# Mutations in an antibody Fv against Bacillus subtilis YjqA

The target is the uncharacterized Bacillus subtilis protein YjqA: MGFIDGLLGNASTLSTAAVQEELAHILLEGEKVEAAFKLVRDLIVFTDKRLILVDKQGITGKKTEFQSIPYKSISRFSVETAGRFDLDSELKIWISGAELPAVSKQFKKDESIYDIQKVLAAVCM

The starting Fv, with heavy (HC) and light (LC) chains each numbered sequentially: VH: QVQLVQSGAEVKKPGSSVKVSCKASGGTDDFYVIHWVRQAPGQGLEWIGRINPFLNITNYNQKFKGRATITADKSTSTAYMELSSLRSEDTAVYYCARTTEDHTALLAYWGQGTLVTVSS VL: QIQLTQSPSSLSASVGDRVTITCSASSSVNYLYWYQQKPGKAPKAWIYYASNLVSGVPSRFSGSGSGTDYTLTISSLQPEDFATYYCQQFSSGIVTFGGGTKVEIK

A model of the two together, with the target as the first chain:
Amino acid sequence: MGFIDGLLGNASTLSTAAVQEELAHILLEGEKVEAAFKLVRDLIVFTDKRLILVDKQGITGKKTEFQSIPYKSISRFSVETAGRFDLDSELKIWISGAELPAVSKQFKKDESIYDIQKVLAAVCM
Amino acid sequence: QVQLVQSGAEVKKPGSSVKVSCKASGGTDDFYVIHWVRQAPGQGLEWIGRINPFLNITNYNQKFKGRATITADKSTSTAYMELSSLRSEDTAVYYCARTTEDHTALLAYWGQGTLVTVSS
Amino acid sequence: QIQLTQSPSSLSASVGDRVTITCSASSSVNYLYWYQQKPGKAPKAWIYYASNLVSGVPSRFSGSGSGTDYTLTISSLQPEDFATYYCQQFSSGIVTFGGGTKVEIK
């Protein structure tokens, strides 16, 4: 049973069914997409097994990276909010043993960062 | 509702290339997949390939690898399929089709089709 | 690539008949779809995930199956159901269509 299914509210900004179909070549047999968040250039996917970050790379943006982070390797995460005149925020995620964040994502007037942070808290406990 | 309007019919000589356009209107433009499907006269449906512009994923039927190129231009809501080194057996109606936000392979919206005739 | 074989390739039936069309895959598939196409028209999405009717599809249509063997059934054929039906699979970014089954009026 997916642990994210216990979280109330439809937090996803993107259909989990569509993401499940599209990432079928990356997902393990039986692995379920439980939440998906579409950012401007990125996709943040939570499965019942791992965090998958989909990031457009390169100057043209035509290369795409699929980065998998097992939940148990996440050591900490932070949300840094902007001042009262700037609604921007930043999410950072560290993996075990790393001094620098493995993930650093900007959210421009996008409150989905708080839903994402709640999912991270749930999967890391 | 999404409506897909394709470019007009074309007559081409063997060895040349064709580029068919597919312009979308009335829909969302965030997360979708565009598929290209052709149908030769009296024959079944044949998948050419697809593009997901958001994820930058493109896949082709092996039969068309090296000859087909599928691209998308988000600023104009237009997808393109180019087929090179045309032969008479490439004569067909070429369809674009687009998914809903809930699917990447259910071809929910179809263009009107573009007849491409390859003759000497 | 996974190959889909539809059977029969064509059939003749009367209004009111029960019609069954089969689609067999060369290896197990996860996502199986059906389309209806009338002459001179683009196909229409009909059934998704083997058994779910697309909105607006009449309830006399049903789909079933899993793994390699799938069926589309029309419980009581109507005049508007005479068309060609195609199955489709999706696996690892690749789509395959079956050869089609033409349903004709007898």

All structures and changes in binding described here are predictions, not measurements.

## HC E101G

The first mutation is E to G at HC position 101, in CDR-H3, where the glutamate only grazes target S15 and A18. The variant ranks level with its parent, the starting design, and is not kept. Glycine is just as peripheral, which suggests that the acidic side chain contributes little.

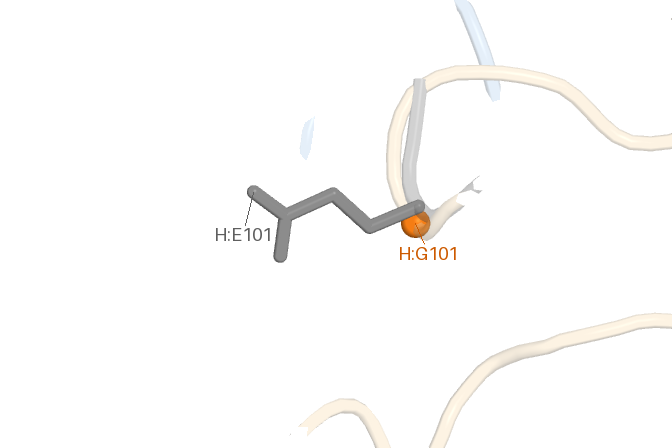
HC E101G, with the old side chain gray and the new one orange; target residues, blue in close-ups, are too distant to appear here. Dashes in these pictures mark polar contacts in a single prediction; the description keeps to bonds found in a majority of the models.

## HC P53Q, HC L107A and LC I94P

This variant combines P to Q at HC position 53, L to A at HC position 107 and I to P at LC position 94. Only the CDR-H2 proline reaches the target, brushing K56. The ranking hardly moves, and the parent stays. HC Q53 also brushes target K56, while the other two sites make no lasting contact, probably explaining the tolerance.

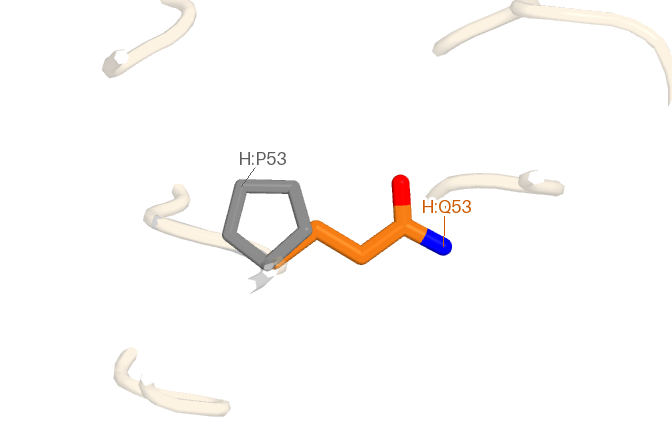
HC P53Q, with no target residue near enough to draw.

## HC N56D, HC T104P and LC V95L

The mutations are N to D at HC position 56, T to P at HC position 104 and V to L at LC position 95. HC N56 hydrogen-bonds to the backbone of target K62, and LC V95 lies off the interface. HC T104, in CDR-H3, rests on A18 and E22 of a target helix and hydrogen-bonds to its E21.

The variant ranks about the same and is set aside. Both HC sites lose their hydrogen bonds, but the proline lies against target A18, E21 and E22. Covering this helix may matter more at HC position 104 than bonding to it.

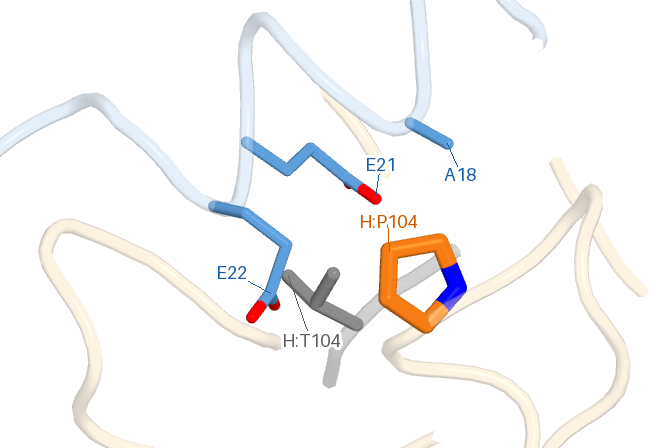
HC T104P beside target A18, E21 and E22.

## HC P53F, E101G and T104V

Three HC mutations come together: P to F at position 53, E to G at position 101 and T to V at position 104. The proline skims target K56 and the glutamate skims S15 and A18, while the threonine sits on the target helix, bonded to E21.

This variant ranks better and becomes the parent. HC F53 makes no stable contact and HC G101 stays marginal. HC V104 covers target A18, E21 and E22 and keeps the backbone hydrogen bond to E21. Valine replaces threonine's hydroxyl with a methyl, which plausibly suits the alanine and the glutamates' carbon stems, although this variant alone cannot assign credit.

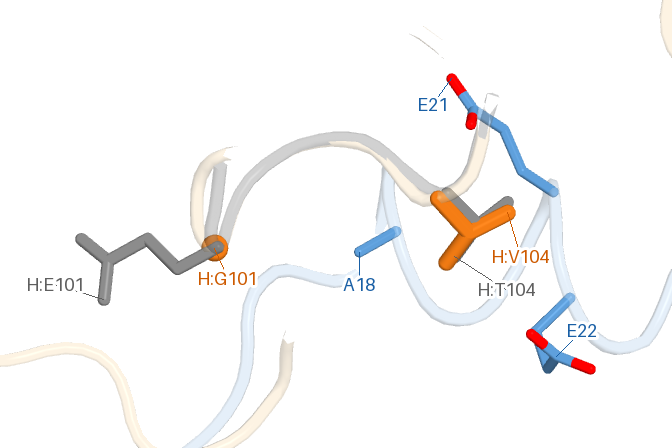
HC T104V and E101G with target A18, E21 and E22.

## HC F54A and LC F90N

Here F to A at HC position 54 accompanies F to N at LC position 90. HC F54, in CDR-H2, lies against target K38 and D42 and makes a backbone hydrogen bond to K56. LC F90, in CDR-L3, scarcely reaches target E21 in this parent.

The pair ranks higher and is carried forward. LC N90 now hydrogen-bonds to target E21, whereas HC A54 retains only a glancing contact with K38, and CDR-H3 loses hydrogen bonds to target S15 and E21. An amide is a likelier partner for a carboxylate than a phenyl ring is, so the LC gain may outweigh those losses.

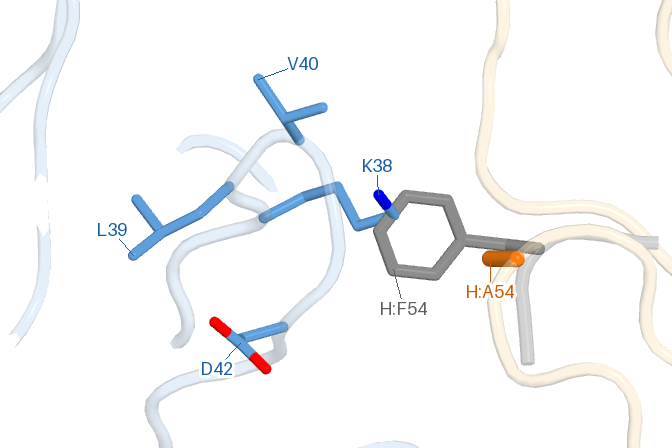
HC F54A with target K38, L39, V40 and D42.

## HC A54F

A to F at HC position 54 restores the ring where alanine only grazes target K38. The result ranks slightly better and is the new parent. The phenylalanine spreads over target K38, V40, R41, D42 and L43 and regains its backbone bond to K56, while HC D30 forms a salt bridge with target K38.

Broader packing probably explains the small gain. Because this parent differs from the one before the paired mutation only by LC N90, the asparagine also emerges as the source of the previous improvement.

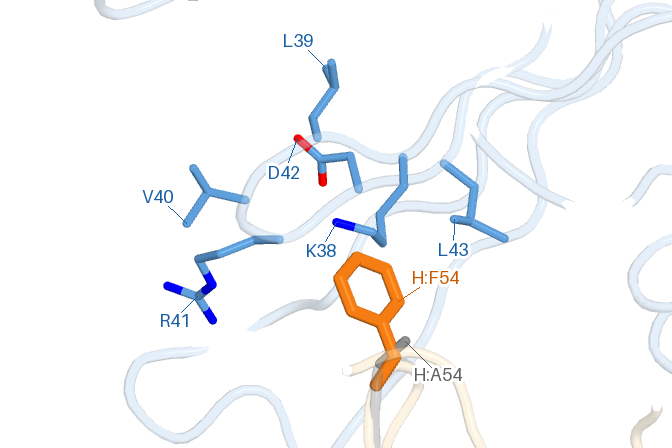
HC A54F among target K38, L39, V40, R41, D42 and L43.

## HC R50Y, F54L and V104K

The HC takes R to Y at position 50, F to L at position 54 and V to K at position 104. HC R50 forms a salt bridge with target E22, HC F54 covers the target's K38 to L43 stretch, and HC V104 rests on the helix.

The variant ranks far worse and is dropped. It has no reliable modelled placement, so its contacts cannot be read. Losing the salt bridge and crowding a long lysine against the helix are both plausible causes, but neither is tested alone.

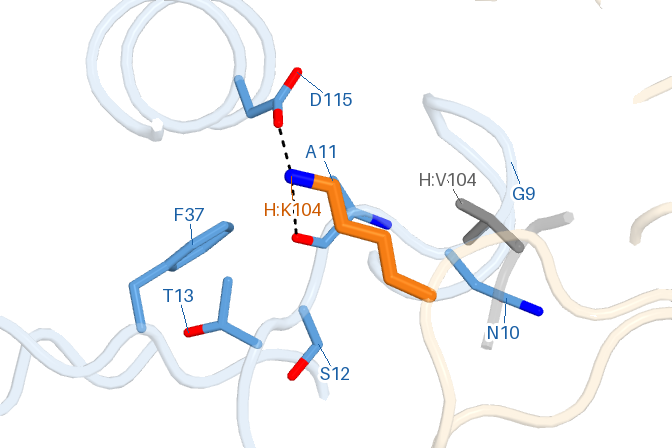
HC V104K, with the parent overlaid on the variant's pose, near target G9 to T13, F37 and D115.

## HC F54L and LC S92G

F to L at HC position 54 replaces the ring on the target's K38 to L43 stretch, and S to G at LC position 92 removes a side chain that skims target H25. The ranking is essentially unchanged, so the parent stands. Leucine keeps just the contact with target K38 and the backbone bond to K56, while HC F31 shifts from target L43 toward A18, V19 and E22. Leucine thus seems tolerable, pointing to HC position 50 or 104 for the preceding drop.

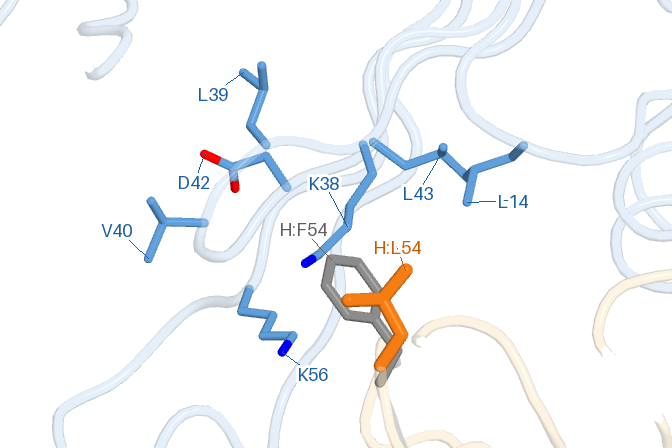
HC F54L with target residues including L14, K38, D42, L43 and K56.

## HC N56H and G101Q

This variant makes N to H at HC position 56 and G to Q at HC position 101. The asparagine bonds to the backbone of target G61, and the glycine lies at the edge of target S15 and A18. It ranks alongside the parent and is not adopted. Histidine leans on target G61 without the hydrogen bond, and glutamine reaches target L14. Both sites appear permissive, though offsetting effects are possible.

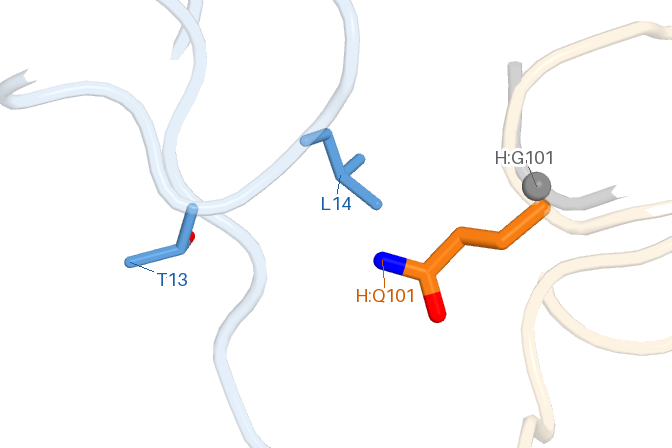
HC G101Q beside target T13 and L14.

## HC V104T

V to T at HC position 104 returns a hydroxyl to the side chain covering target A18, E21 and E22. The mutation is expected to hurt, and valine stays. Threonine covers the same residues and adds a hydrogen bond to target E21, while LC Y31 loses its packing there. The bond may not repay the cost of stripping water from the hydroxyl. This single change supports a nonpolar residue here, consistent with the earlier tolerance of proline.

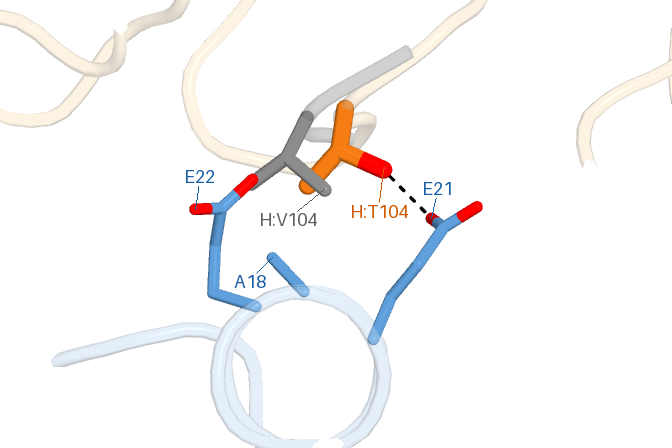
HC V104T against target A18, E21 and E22.

## HC F31K and LC Y31H

F to K at HC position 31 is paired with Y to H at LC position 31. The CDR-H1 phenylalanine contacts target L14 and L43, and the CDR-L1 tyrosine lies against target E21. The pair ranks far lower and is discarded. No dependable pose emerges. A charge would suit the two leucines poorly, but loss of the tyrosine may also contribute.

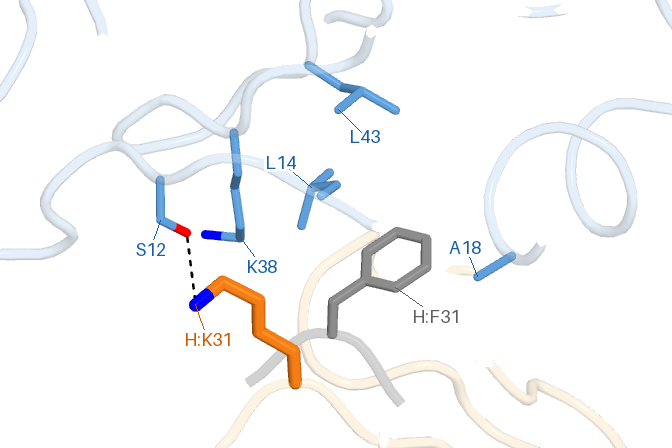
HC F31K with target S12, L14, A18, K38 and L43.

## HC F31E

F to E at HC position 31 changes only the ring that contacts target L14 and L43. It ranks worse, so phenylalanine is retained. Glutamate still reaches target L14 but not L43, and both HC D30 and HC F54 lose their hold on target K38. The leucine patch apparently prefers a hydrophobic partner, even with a lysine nearby to attract an acid.

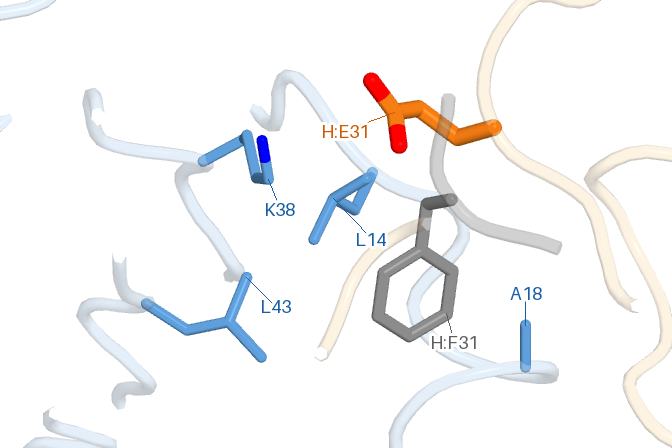
HC F31E with target L14, A18, K38 and L43.

## HC F54M, HC G101V and LC S92L

The mutations are F to M at HC position 54, G to V at HC position 101 and S to L at LC position 92. The ring covers the target's K38 to L43 stretch, the glycine grazes S15 and A18, and the serine grazes H25.

The combination ranks far worse and is not kept. Methionine still contacts target K38, D42 and L43, valine stays peripheral, and leucine reaches target A24. HC F31 loses target L43, but these modest shifts do not explain so large a fall.

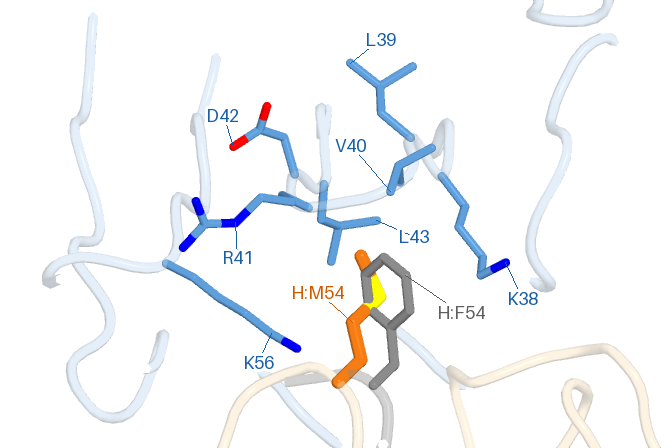
HC F54M with target K38 to L43 and K56.

## LC Y33R

Y to R at LC position 33 replaces a CDR-L1 tyrosine that hydrogen-bonds to target E21. The variant ranks about even with the parent, which is retained. Arginine forms a salt bridge with the same glutamate, while HC F31, F54 and L55 all lose their packing against target L43. The added charge attraction may be offset by that loss, or either donor may simply serve equally well.

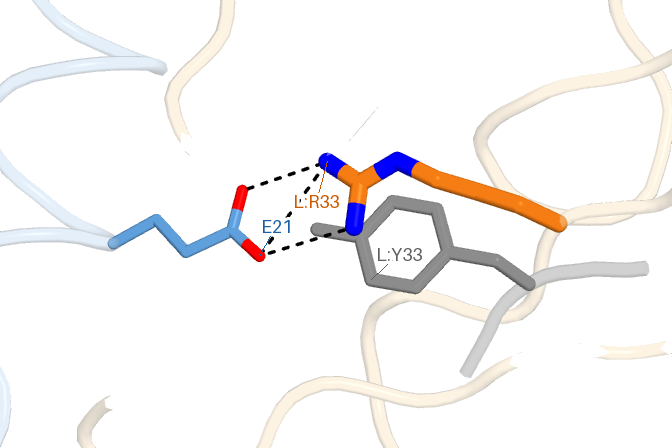
LC Y33R beside target E21.

## HC D30E

D to E at HC position 30 lengthens the CDR-H1 acid that lies against target K38 and pairs with its charge. This ranks slightly lower, and aspartate stays. The salt bridge survives without the close packing, and LC Y49 loses its hydrogen bond to target E21. The shorter acid seems to fit the spacing a little better.

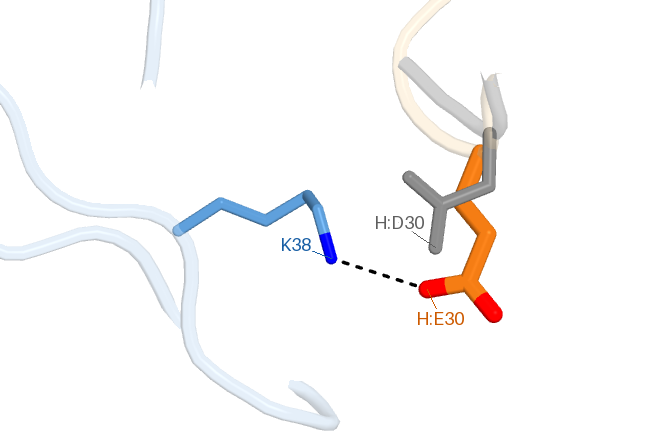
HC D30E beside target K38.

## HC F54V, HC L55N and LC Y33N

This variant carries F to V at HC position 54, L to N at HC position 55 and Y to N at LC position 33. HC F54 covers the target's K38 to L43 stretch. HC L55 contacts target E22 and L43 and makes a backbone bond to T64, while LC Y33 bonds to target E21.

It ranks far lower and is dropped. Its position on the target is uncertain. Shrinking one hydrophobic residue and making its neighbor polar could undo the CDR-H2 packing, but the three effects cannot be separated.

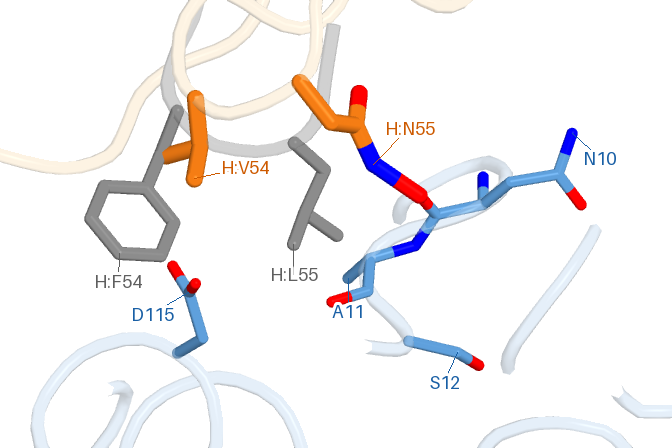
HC F54V and L55N, with the parent overlaid on the variant's pose, near target N10, A11, S12 and D115.

## HC G101E, LC N90F and LC S92G

G to E at HC position 101 comes with N to F at LC position 90 and S to G at LC position 92. The asparagine hydrogen-bonds to target E21, while the glycine only skims target S15 and A18, and the serine H25.

Together they are expected to hurt, and the parent stands. LC F90 cannot make the hydrogen bond, and the other two sites remain marginal. Since those two exchanges appear neutral in earlier variants, losing the asparagine is the likeliest cause.

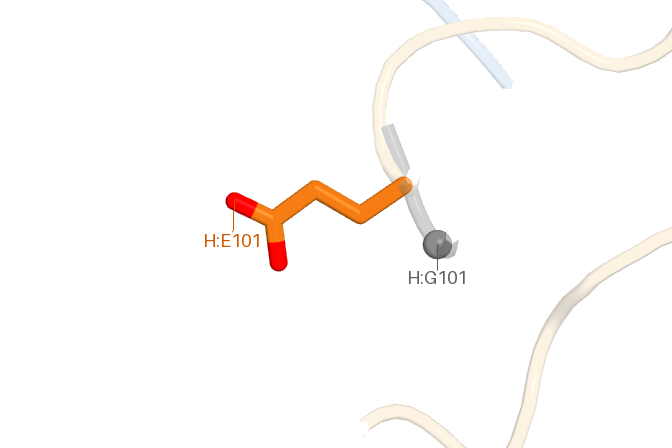
HC G101E, with no target residue within drawing range.

## HC A105S

A to S at HC position 105 adds a hydroxyl to a CDR-H3 residue at the fringe of target E21. The variant ranks worse and is not kept. Serine gains no bond, while contacts with target K38, G61 and S15 are lost at HC D30, N56 and D102. An unpaired hydroxyl could be costly, but the local contacts give no clear explanation.

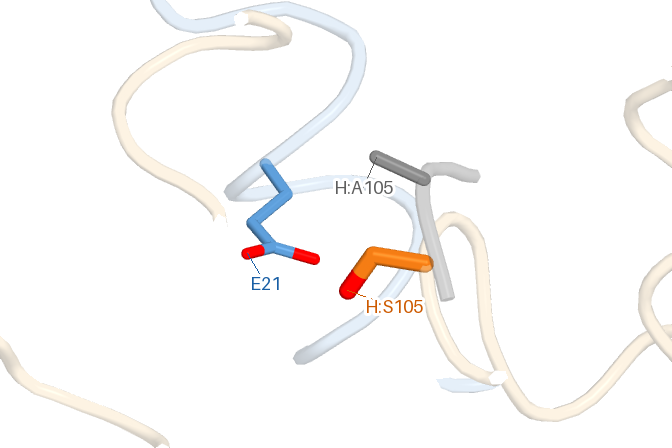
HC A105S beside target E21.

## The final design and what YjqA wants from a binder

The best design overall is: VH: QVQLVQSGAEVKKPGSSVKVSCKASGGTDDFYVIHWVRQAPGQGLEWIGRINFFLNITNYNQKFKGRATITADKSTSTAYMELSSLRSEDTAVYYCARTTGDHVALLAYWGQGTLVTVSS VL: QIQLTQSPSSLSASVGDRVTITCSASSSVNYLYWYQQKPGKAPKAWIYYASNLVSGVPSRFSGSGSGTDYTLTISSLQPEDFATYYCQQNSSGIVTFGGGTKVEIK

It carries P to F at HC position 53, E to G at HC position 101, T to V at HC position 104 and F to N at LC position 90. It ranks far better than the start, with moderate confidence in its predicted interface. HC V104 and LC N90 have direct support, whereas HC F53 and G101 have no demonstrated benefit of their own.

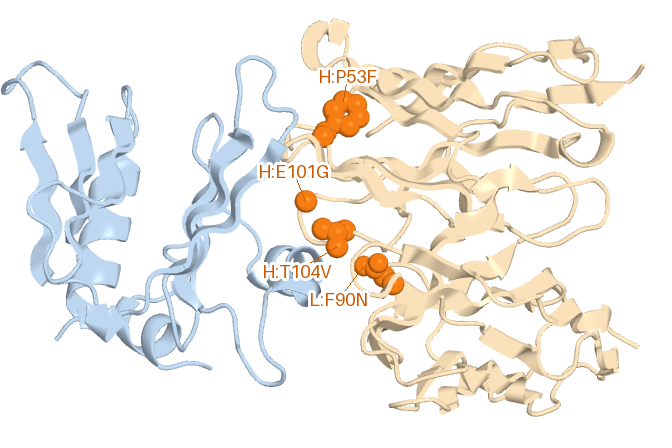
The final complex, with the target pale blue, the binder pale orange and side chains that differ from the start as orange spheres.

On the target helix, the predictions favor hydrogen-bond donors around E21, supplied by LC Y33, Y49 and N90, with LC Y31 packed alongside. Target E22 pairs with the positive charge of HC R50 and the amide of HC N52. Next to these polar contacts, small nonpolar side chains are preferred: valine at HC position 104 and alanine at 105.

On the neighboring surface, the predictions favor hydrophobic residues at HC positions 31, 54 and 55, around target L14 and L43, and a short acid at HC position 30 for target K38. Phenylalanine has only a slight edge over alanine at HC position 54, and the case for HC R50 and L55 rests on their contacts and on combined mutations.

The predictions argue against a charge at HC position 31, hydroxyls at HC positions 104 and 105, and stripping several CDR-H2 contacts at once. An extra hydrogen bond or salt bridge is not by itself expected to help.